Q: The target is a polypeptide N-acetylgalactosaminyltransferase from Ecdysozoa.

Target sequence: MNIPRKRIFHIPPWSLQSTFELLQIRNLGDGGDTCLDSAAKRDDFHKPIGLWPCHSQGGNQYWMFSKEGEIKRDEACLDYAGGDVILYPCHGTGGNQMWLYDPHLHAIQQASSKRCMELSADKQKIIMAQCNGSSRQKWLVQNYDETKLIYATS

Starting minibinder: QKITATEYEMIYPLKEDYEKTIKEFEDSFIDDETEYDKIEWEHDGIKFILINVYEDGEVVVSIKYFKKGDKYIVVLLIIEVN

A model of the two together, with the target as the first chain:
């Protein structure tokens, strides 16, 4: 659906507007070629997040880092409640959907559990583990801008 | 490639204006040829509805809407590839 998409939708001038660059999330361990990847379809919800060789075709490897600390594809959020890291609809209330990226340590930490995202040795799954600085816990998020975060809760 | 998302948040005190916005989205972006998903979920007693509109398997625009307390909230997301 190209030109006929009918983009004549009135956005009120009083709406709150924010613009974000979507960013690839690349693991730096073992050759550095594995990316978080999801089509974010209905059938992907409640399932472990996908992994695929990094590429720049399409948007399935590009994630929004929201002002609230969400890592999301559209309105589908990374969610960790003690099991797998899954794709789950964004609720906007933090908790299991709040993540912190340290661009100096290259660490993705889940805020409430304080555990770090780690690629398994066979590159087949994401493990949430105690933060230890291992190469499998190091993720490159190019152009990450921590100044866009809102510290709305304390 | 560079991909950007623009988020628009609309907070309505009146249900009528909220419903009009949702209908306008549907009328503007969805027809019989449109690939889309409609997803509903509940969190902390709040029912959320999300419509994702796709082109070539990629989300290009989405709308999330819900009622929280006495407010009616619409979040519009527009994806652009540059």
């Amino acid at each position: 659906m190209n030109i006929p998409r009918k983009r004549i939708f009135h956005i009120p001038p009083w709406s709150l507007q924010s613009t974000f660059e979507l960013l690839q999330i690349r693991n730096l361990g073992d050759g550095g070629d594995t990316c978080l990847d999801s089509a974010a379809k209905r059938d992907d919800f409640h399932k472990p997040i996908g992994l695929w060789p990094c590429h720049s075709q399409g948007g399935n490897q590009y994630w929004m880092f929201s002002k609230e600390g969400e890592i999301k594809r559209d309105e589908a959020c990374l969610d960790y409640a003690g099991g797998d890291v899954i794709l789950y609809p964004c609720h906007g209330t933090g908790g299991n959907q709040m993540w912190l990226y340290d661009p100096h340590l290259h660490a993705i930490q889940q805020a409430s559990s304080k555990r770090c995202m780690e690629l398994s040795a066979d590159k087949q799954k994401i493990i949430m583990a105690q933060c230890n600085g291992s190469s499998r816990q190091k993720w490159l998020v190019q152009n990450y801008d921590e100044t866009k975060l809102i510290y709305a809760t304390s | 490639q560079k991909i950007t998302a623009t988020e628009y948040e609309m907070i309505y005190p009146l249900k009528e204006d909220y419903e009009k916005t949702i209908k306008e989205f549907e009328d503007s972006f969805i027809d019989d040829e449109t690939e889309y998903d409609k997803i509903e979920w509940e969190h902390d007693g709040i029912k959320f509805i999300l419509i994702n509109v796709y082109e070539d398997g990629e989300v290009v625009v989405s709308i999330k809407y819900f009622k929280k307390g006495d407010k009616y909230i619409v979040v519009l997301l527009i994806i652009e590839v540059n």

All structures and effects on binding discussed here are computed, not measured.

What does E9->I do in the binder's first strand?

A: Computed binding stays level. Both residues make the same backbone hydrogen bond with target L16, which probably depends little on the side chain. The starting design remains the baseline.

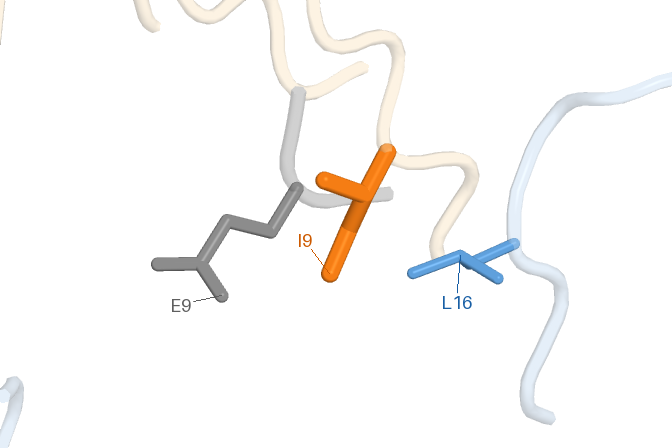
E9->I beside target L16, with the old side chain gray, the new one orange and the target blue. In every panel, a dashed line is a polar contact in that particular model; the text follows the consensus of the predictions, so the two can differ.

Q: And reversing a charge on that strand, with E7->K?

A: It makes no appreciable difference to predicted binding. Lysine keeps the backbone pairing with target S18, but loses both a salt bridge to target K72 and a like-charge encounter with target E75. These effects may cancel.

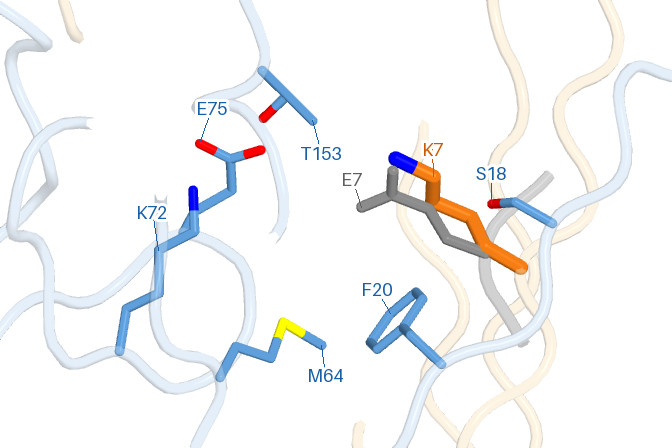
E7->K with target S18, K72 and E75.

Q: What about V60->Y in the fourth strand?

A: Modelled binding is about the same. Valine has no stable contact with the target, and the larger tyrosine only grazes target P4, R5 and K6.

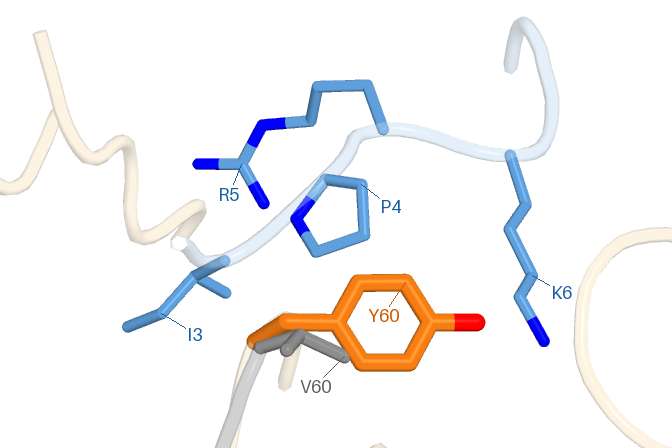
V60->Y near target P4, R5 and K6.

Q: How does F48->Y fare in the third strand?

A: This mutant is predicted to bind much like the baseline. The ring no longer rests against target H91, while elsewhere binder L50 meets target D74 and binder S28 pairs with the backbone of target K6, possibly compensating.

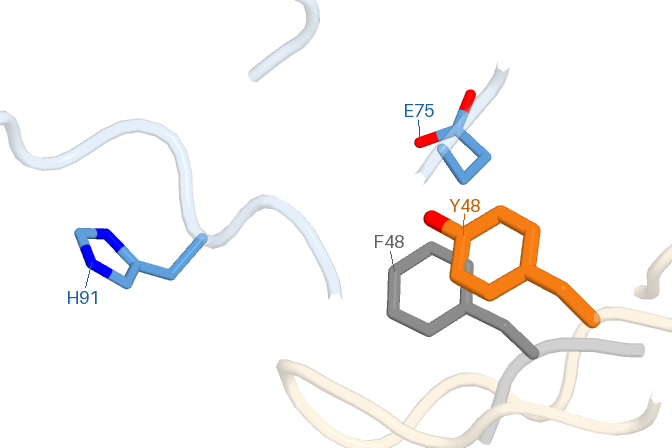
F48->Y with target E75 and H91.

Q: What comes of V59->I in the fourth strand?

A: Computed binding holds steady. Valine lies against target D74, whereas isoleucine touches target G59 and makes a backbone hydrogen bond to target N60. It looks like an even trade.

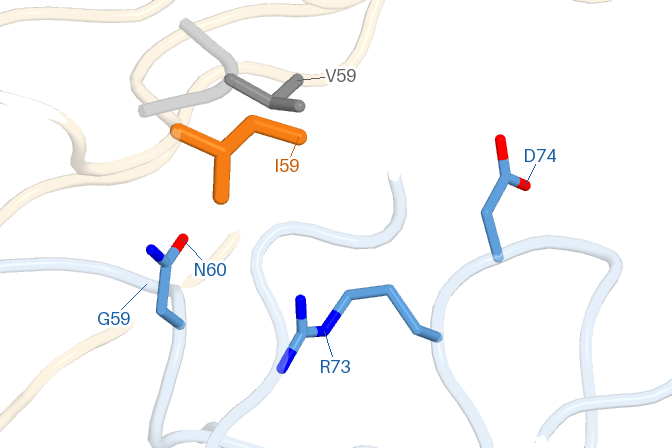
V59->I among target G59, N60 and D74.

Q: And Y54->R in the third strand?

A: Predicted binding hardly moves. Tyrosine leans on target K41, while arginine finds no lasting partner, suggesting that this contact is dispensable.

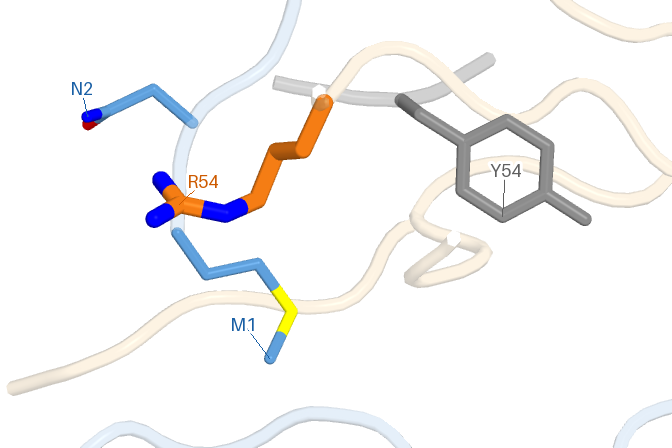
Y54->R near target M1 and N2, with the old binder overlaid on the new pose.

Q: What does L76->I do in the fifth strand?

A: It leaves computed binding essentially unchanged. Leucine touches target F9 and I11, and isoleucine, branching closer to the backbone, reaches only F9. That hydrophobic patch seems to accept either shape.

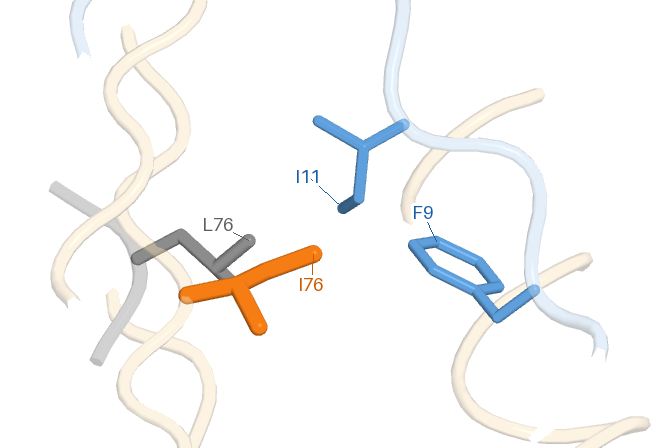
L76->I beside target F9 and I11.

Q: What happens with G57->K, in a binder loop?

A: Computed binding goes down, so glycine stays. It lightly brushes target K41, whereas lysine makes no stable contact. The binder shifts, and its E35 loses a salt bridge to target K41. The loop may need glycine's flexibility, or a positive charge may be unwelcome near that target lysine.

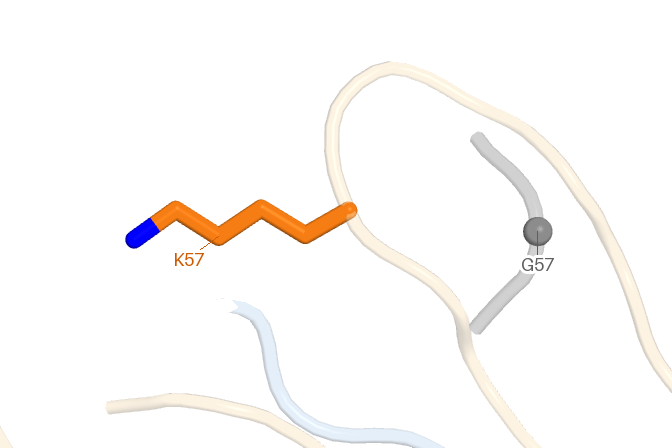
G57->K, with the old binder overlaid on the new pose.

Q: And E58->M, next door in the fourth strand?

A: This is predicted to weaken binding greatly. Glutamate sits against target G58 and hydrogen-bonds to the backbone of target G59. Methionine is a poor hydrogen-bonding partner, which may matter, but the mutant cannot be placed reliably on the target, so its contacts are unknown.

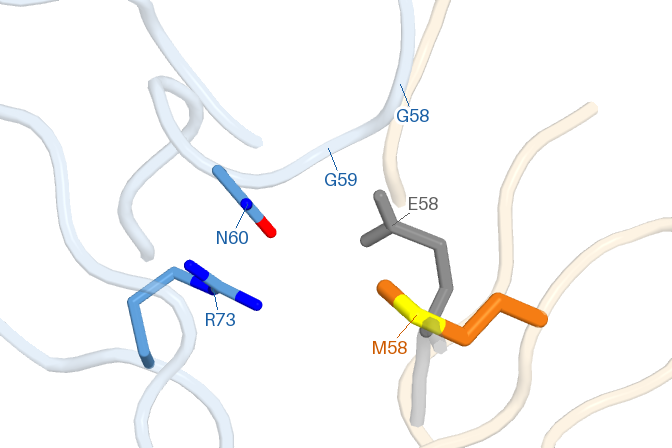
E58->M overlaid on the earlier pose, near target G58, G59 and R73.

Q: How about E24->W/K38->L/F48->N, across the helix and the second and third strands?

A: Together they lower computed binding and are not kept. Tryptophan still touches target F9, but replaces a hydrogen bond to the backbone of target H10 with packing. Leucine preserves the backbone bond to target R42, and asparagine loses target H91. Binder T21, F25 and F29 all come away from target F9, perhaps displaced by the bulky tryptophan, though no single change can be blamed.

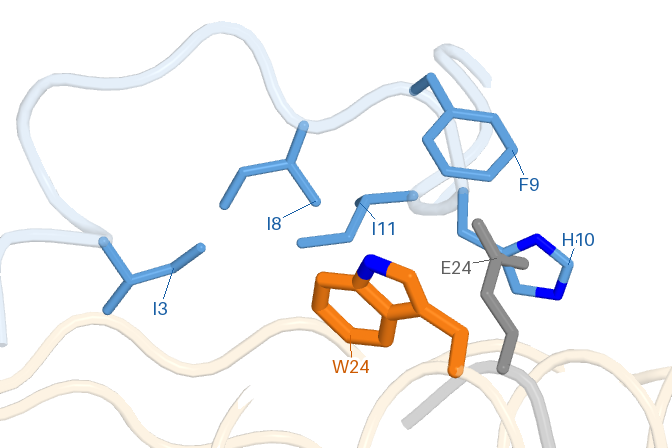
E24->W with target F9, H10 and I11.

Q: What does W41->F do in the second strand?

A: Computed binding goes up, and this mutant becomes the baseline. Tryptophan contacts target P89, while phenylalanine lies along target P89, C90 and H91, so the smaller ring seems to fit this loop better. Binder H43 also gains a hydrogen bond to target T93, and binder D37 settles against target R42.

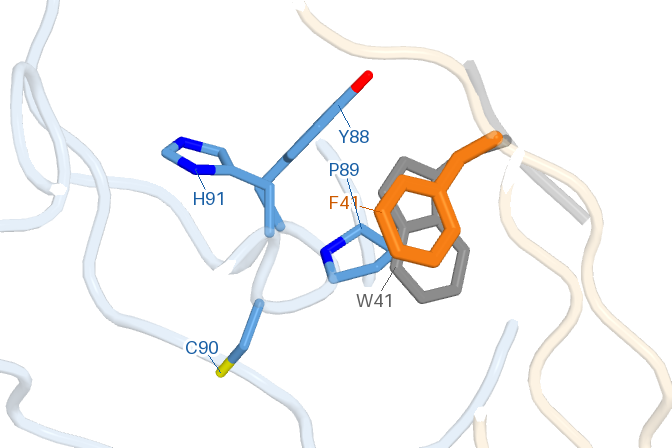
W41->F beside target P89, C90 and H91.

Q: On that baseline, what about Q1->L/F48->Y/E58->Y?

A: The combination is predicted to strengthen binding, and all three changes carry forward. At the binder's N-terminus, glutamine only skims the target in the W41->F model. Leucine nestles against target S56, G58 and Y62, with a backbone hydrogen bond to target N143. Binder Y48 keeps the ring contact with target H91 and adds a hydrogen bond to its backbone.

Binder E58, which in that model forms a salt bridge with target R73, gives way to a tyrosine that covers target G58 and G59 and bonds to the latter's backbone. Glycines leave the backbone exposed, which may suit a flat ring bearing a hydroxyl better than it suits methionine. The credit cannot be assigned to one change, though F48->Y alone is neutral in the starting design.

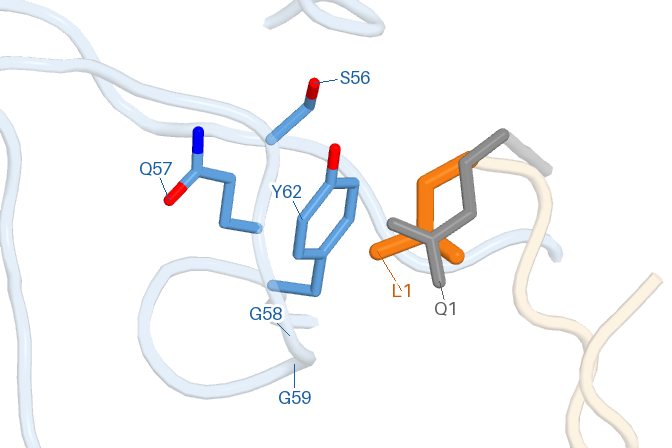
Q1->L with target S56, G58 and Y62.

Q: What follows from I11->V/K38->E/Y48->F?

A: Predicted binding is little altered, and the baseline stands. Either residue at binder position 11 only grazes target W14, and position 38 keeps its backbone bond to target R42. Phenylalanine still touches target H91 without the hydrogen bond, hinting that the hydroxyl at binder position 48 is optional.

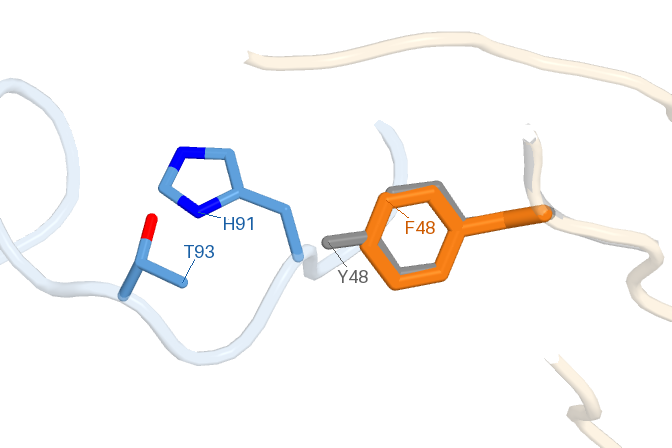
Y48->F near target H91 and T93.

Q: And I79->T in the fifth strand?

A: It raises computed binding and joins the baseline. Isoleucine scarcely reaches target D74, while threonine hydrogen-bonds to it. A hydroxyl is plausibly a better neighbor for that carboxylate than a hydrocarbon is. Elsewhere, binder D37 gains a salt bridge with target R42, and binder S28 bonds to the backbone of target I8.

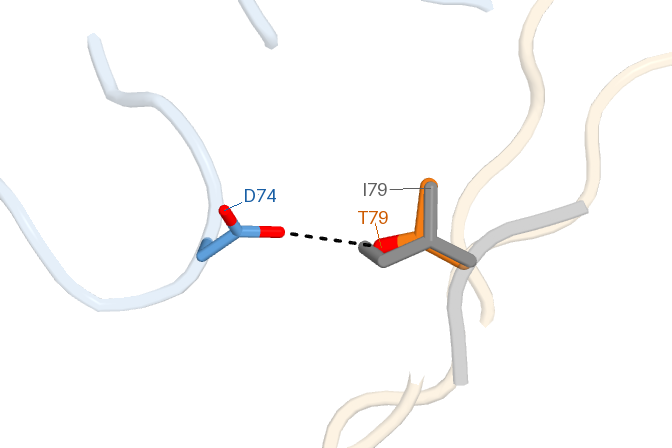
I79->T beside target D74.

Q: How does L77->Y fare on the same strand?

A: Computed binding goes down, so leucine stays. It rests on target M64 and D74. Tyrosine keeps both, reaches target K72 and bonds to the backbone of target D74, while binder L1 loses its bond to target N143. The added local contacts do not explain the decline.

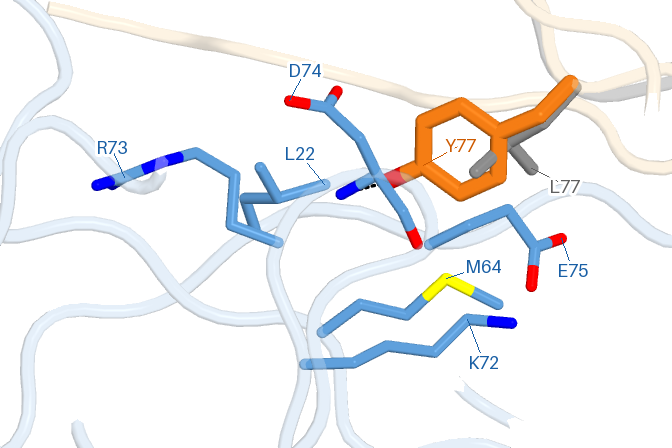
L77->Y among target M64, K72 and D74.

Q: What about K2->Q in the first strand?

A: Predicted binding falls sharply. Lysine only brushes target E21 and N143, while glutamine sits more closely against E21. However, the binder moves, its L1 loses target G58 and N143, and its E7 loses the salt bridge to target K72. Lysine's charge may help align the strand near the acidic target E21, though its slight contacts hardly account for so large an effect.

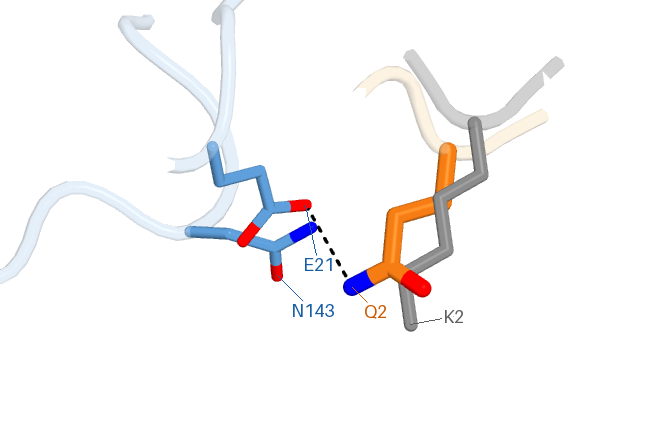
K2->Q with target E21 and N143.

Q: And D37->N in the second strand?

A: This change is predicted to weaken binding severely. Aspartate lies against target R42 and forms a salt bridge with it, whereas asparagine holds no stable contact. The pose shifts, and binder I39 leaves target F45. Since the two side chains are similar in size, the lost charge is the likely cause.

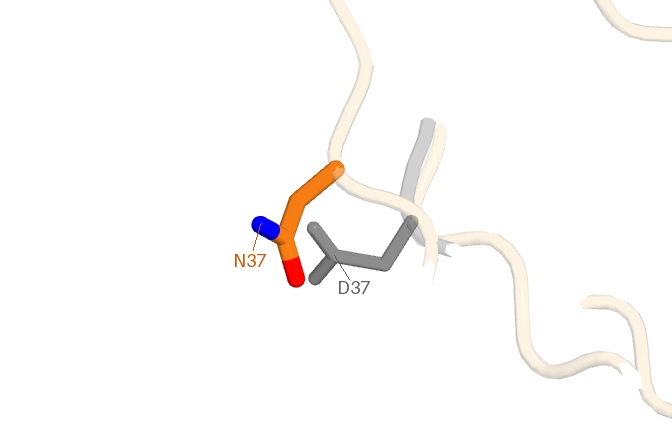
D37->N, with the old binder overlaid on the new pose.

Q: What does L1->Y do at the N-terminus?

A: Computed binding goes down a long way. Tyrosine touches target S56 and bonds to its backbone, but gives up leucine's contacts with target G58, Y62 and N143 as the binder repositions. The ring may be too large for a site that accommodates leucine or glutamine.

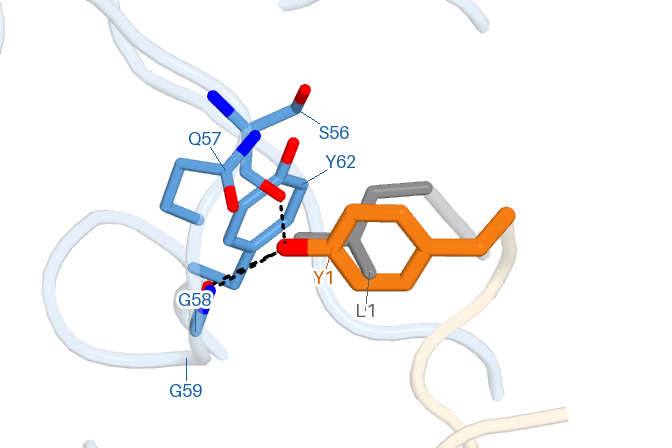
L1->Y near target S56, G58 and Y62.

Q: Which design comes out best overall?

A: The one carrying Q1->L/W41->F/F48->Y/E58->Y/I79->T. Its predicted binding is far stronger than the starting design's, and its interface is modelled with confidence.

Final sequence: LKITATEYEMIYPLKEDYEKTIKEFEDSFIDDETEYDKIEFEHDGIKYILINVYEDGYVVVSIKYFKKGDKYIVVLLITEVN

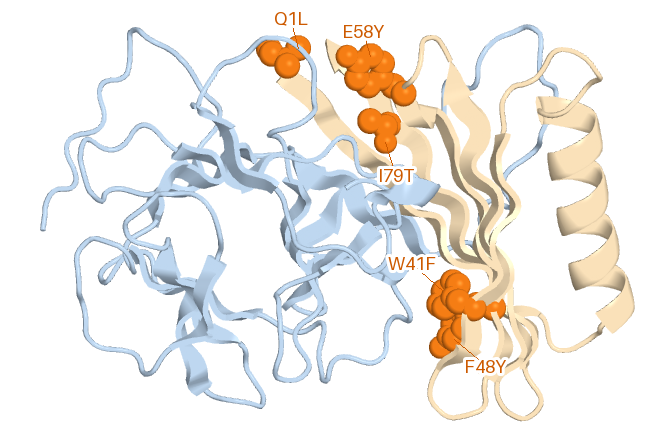
The final complex, with the target pale blue, the binder pale orange and the changed side chains as orange spheres.

Q: What does this target want from a binder?

A: The predictions favor a first strand whose positions 3, 5, 7 and 9 pair with the backbone of target L22, F20, S18 and L16, and a helix that sets binder F25 and F29 against target F9. They prefer phenylalanine to tryptophan at binder position 41, along target P89 to H91. They also favor a negative charge at 37 for target R42 and a small hydroxyl-bearing residue at 79 for target D74. Leucine at 1 and tyrosines at 48 and 58 are favored as a set, although phenylalanine also appears to serve at 48.

Binder positions 7, 9, 54, 59, 60 and 76 tolerate the substitutions tried. The models argue against tyrosine at 1 or 77, lysine in place of G57, methionine at 58, neutral amides replacing K2 or D37, and the combination E24->W/K38->L/F48->N, in which much of the helix loses touch with target F9.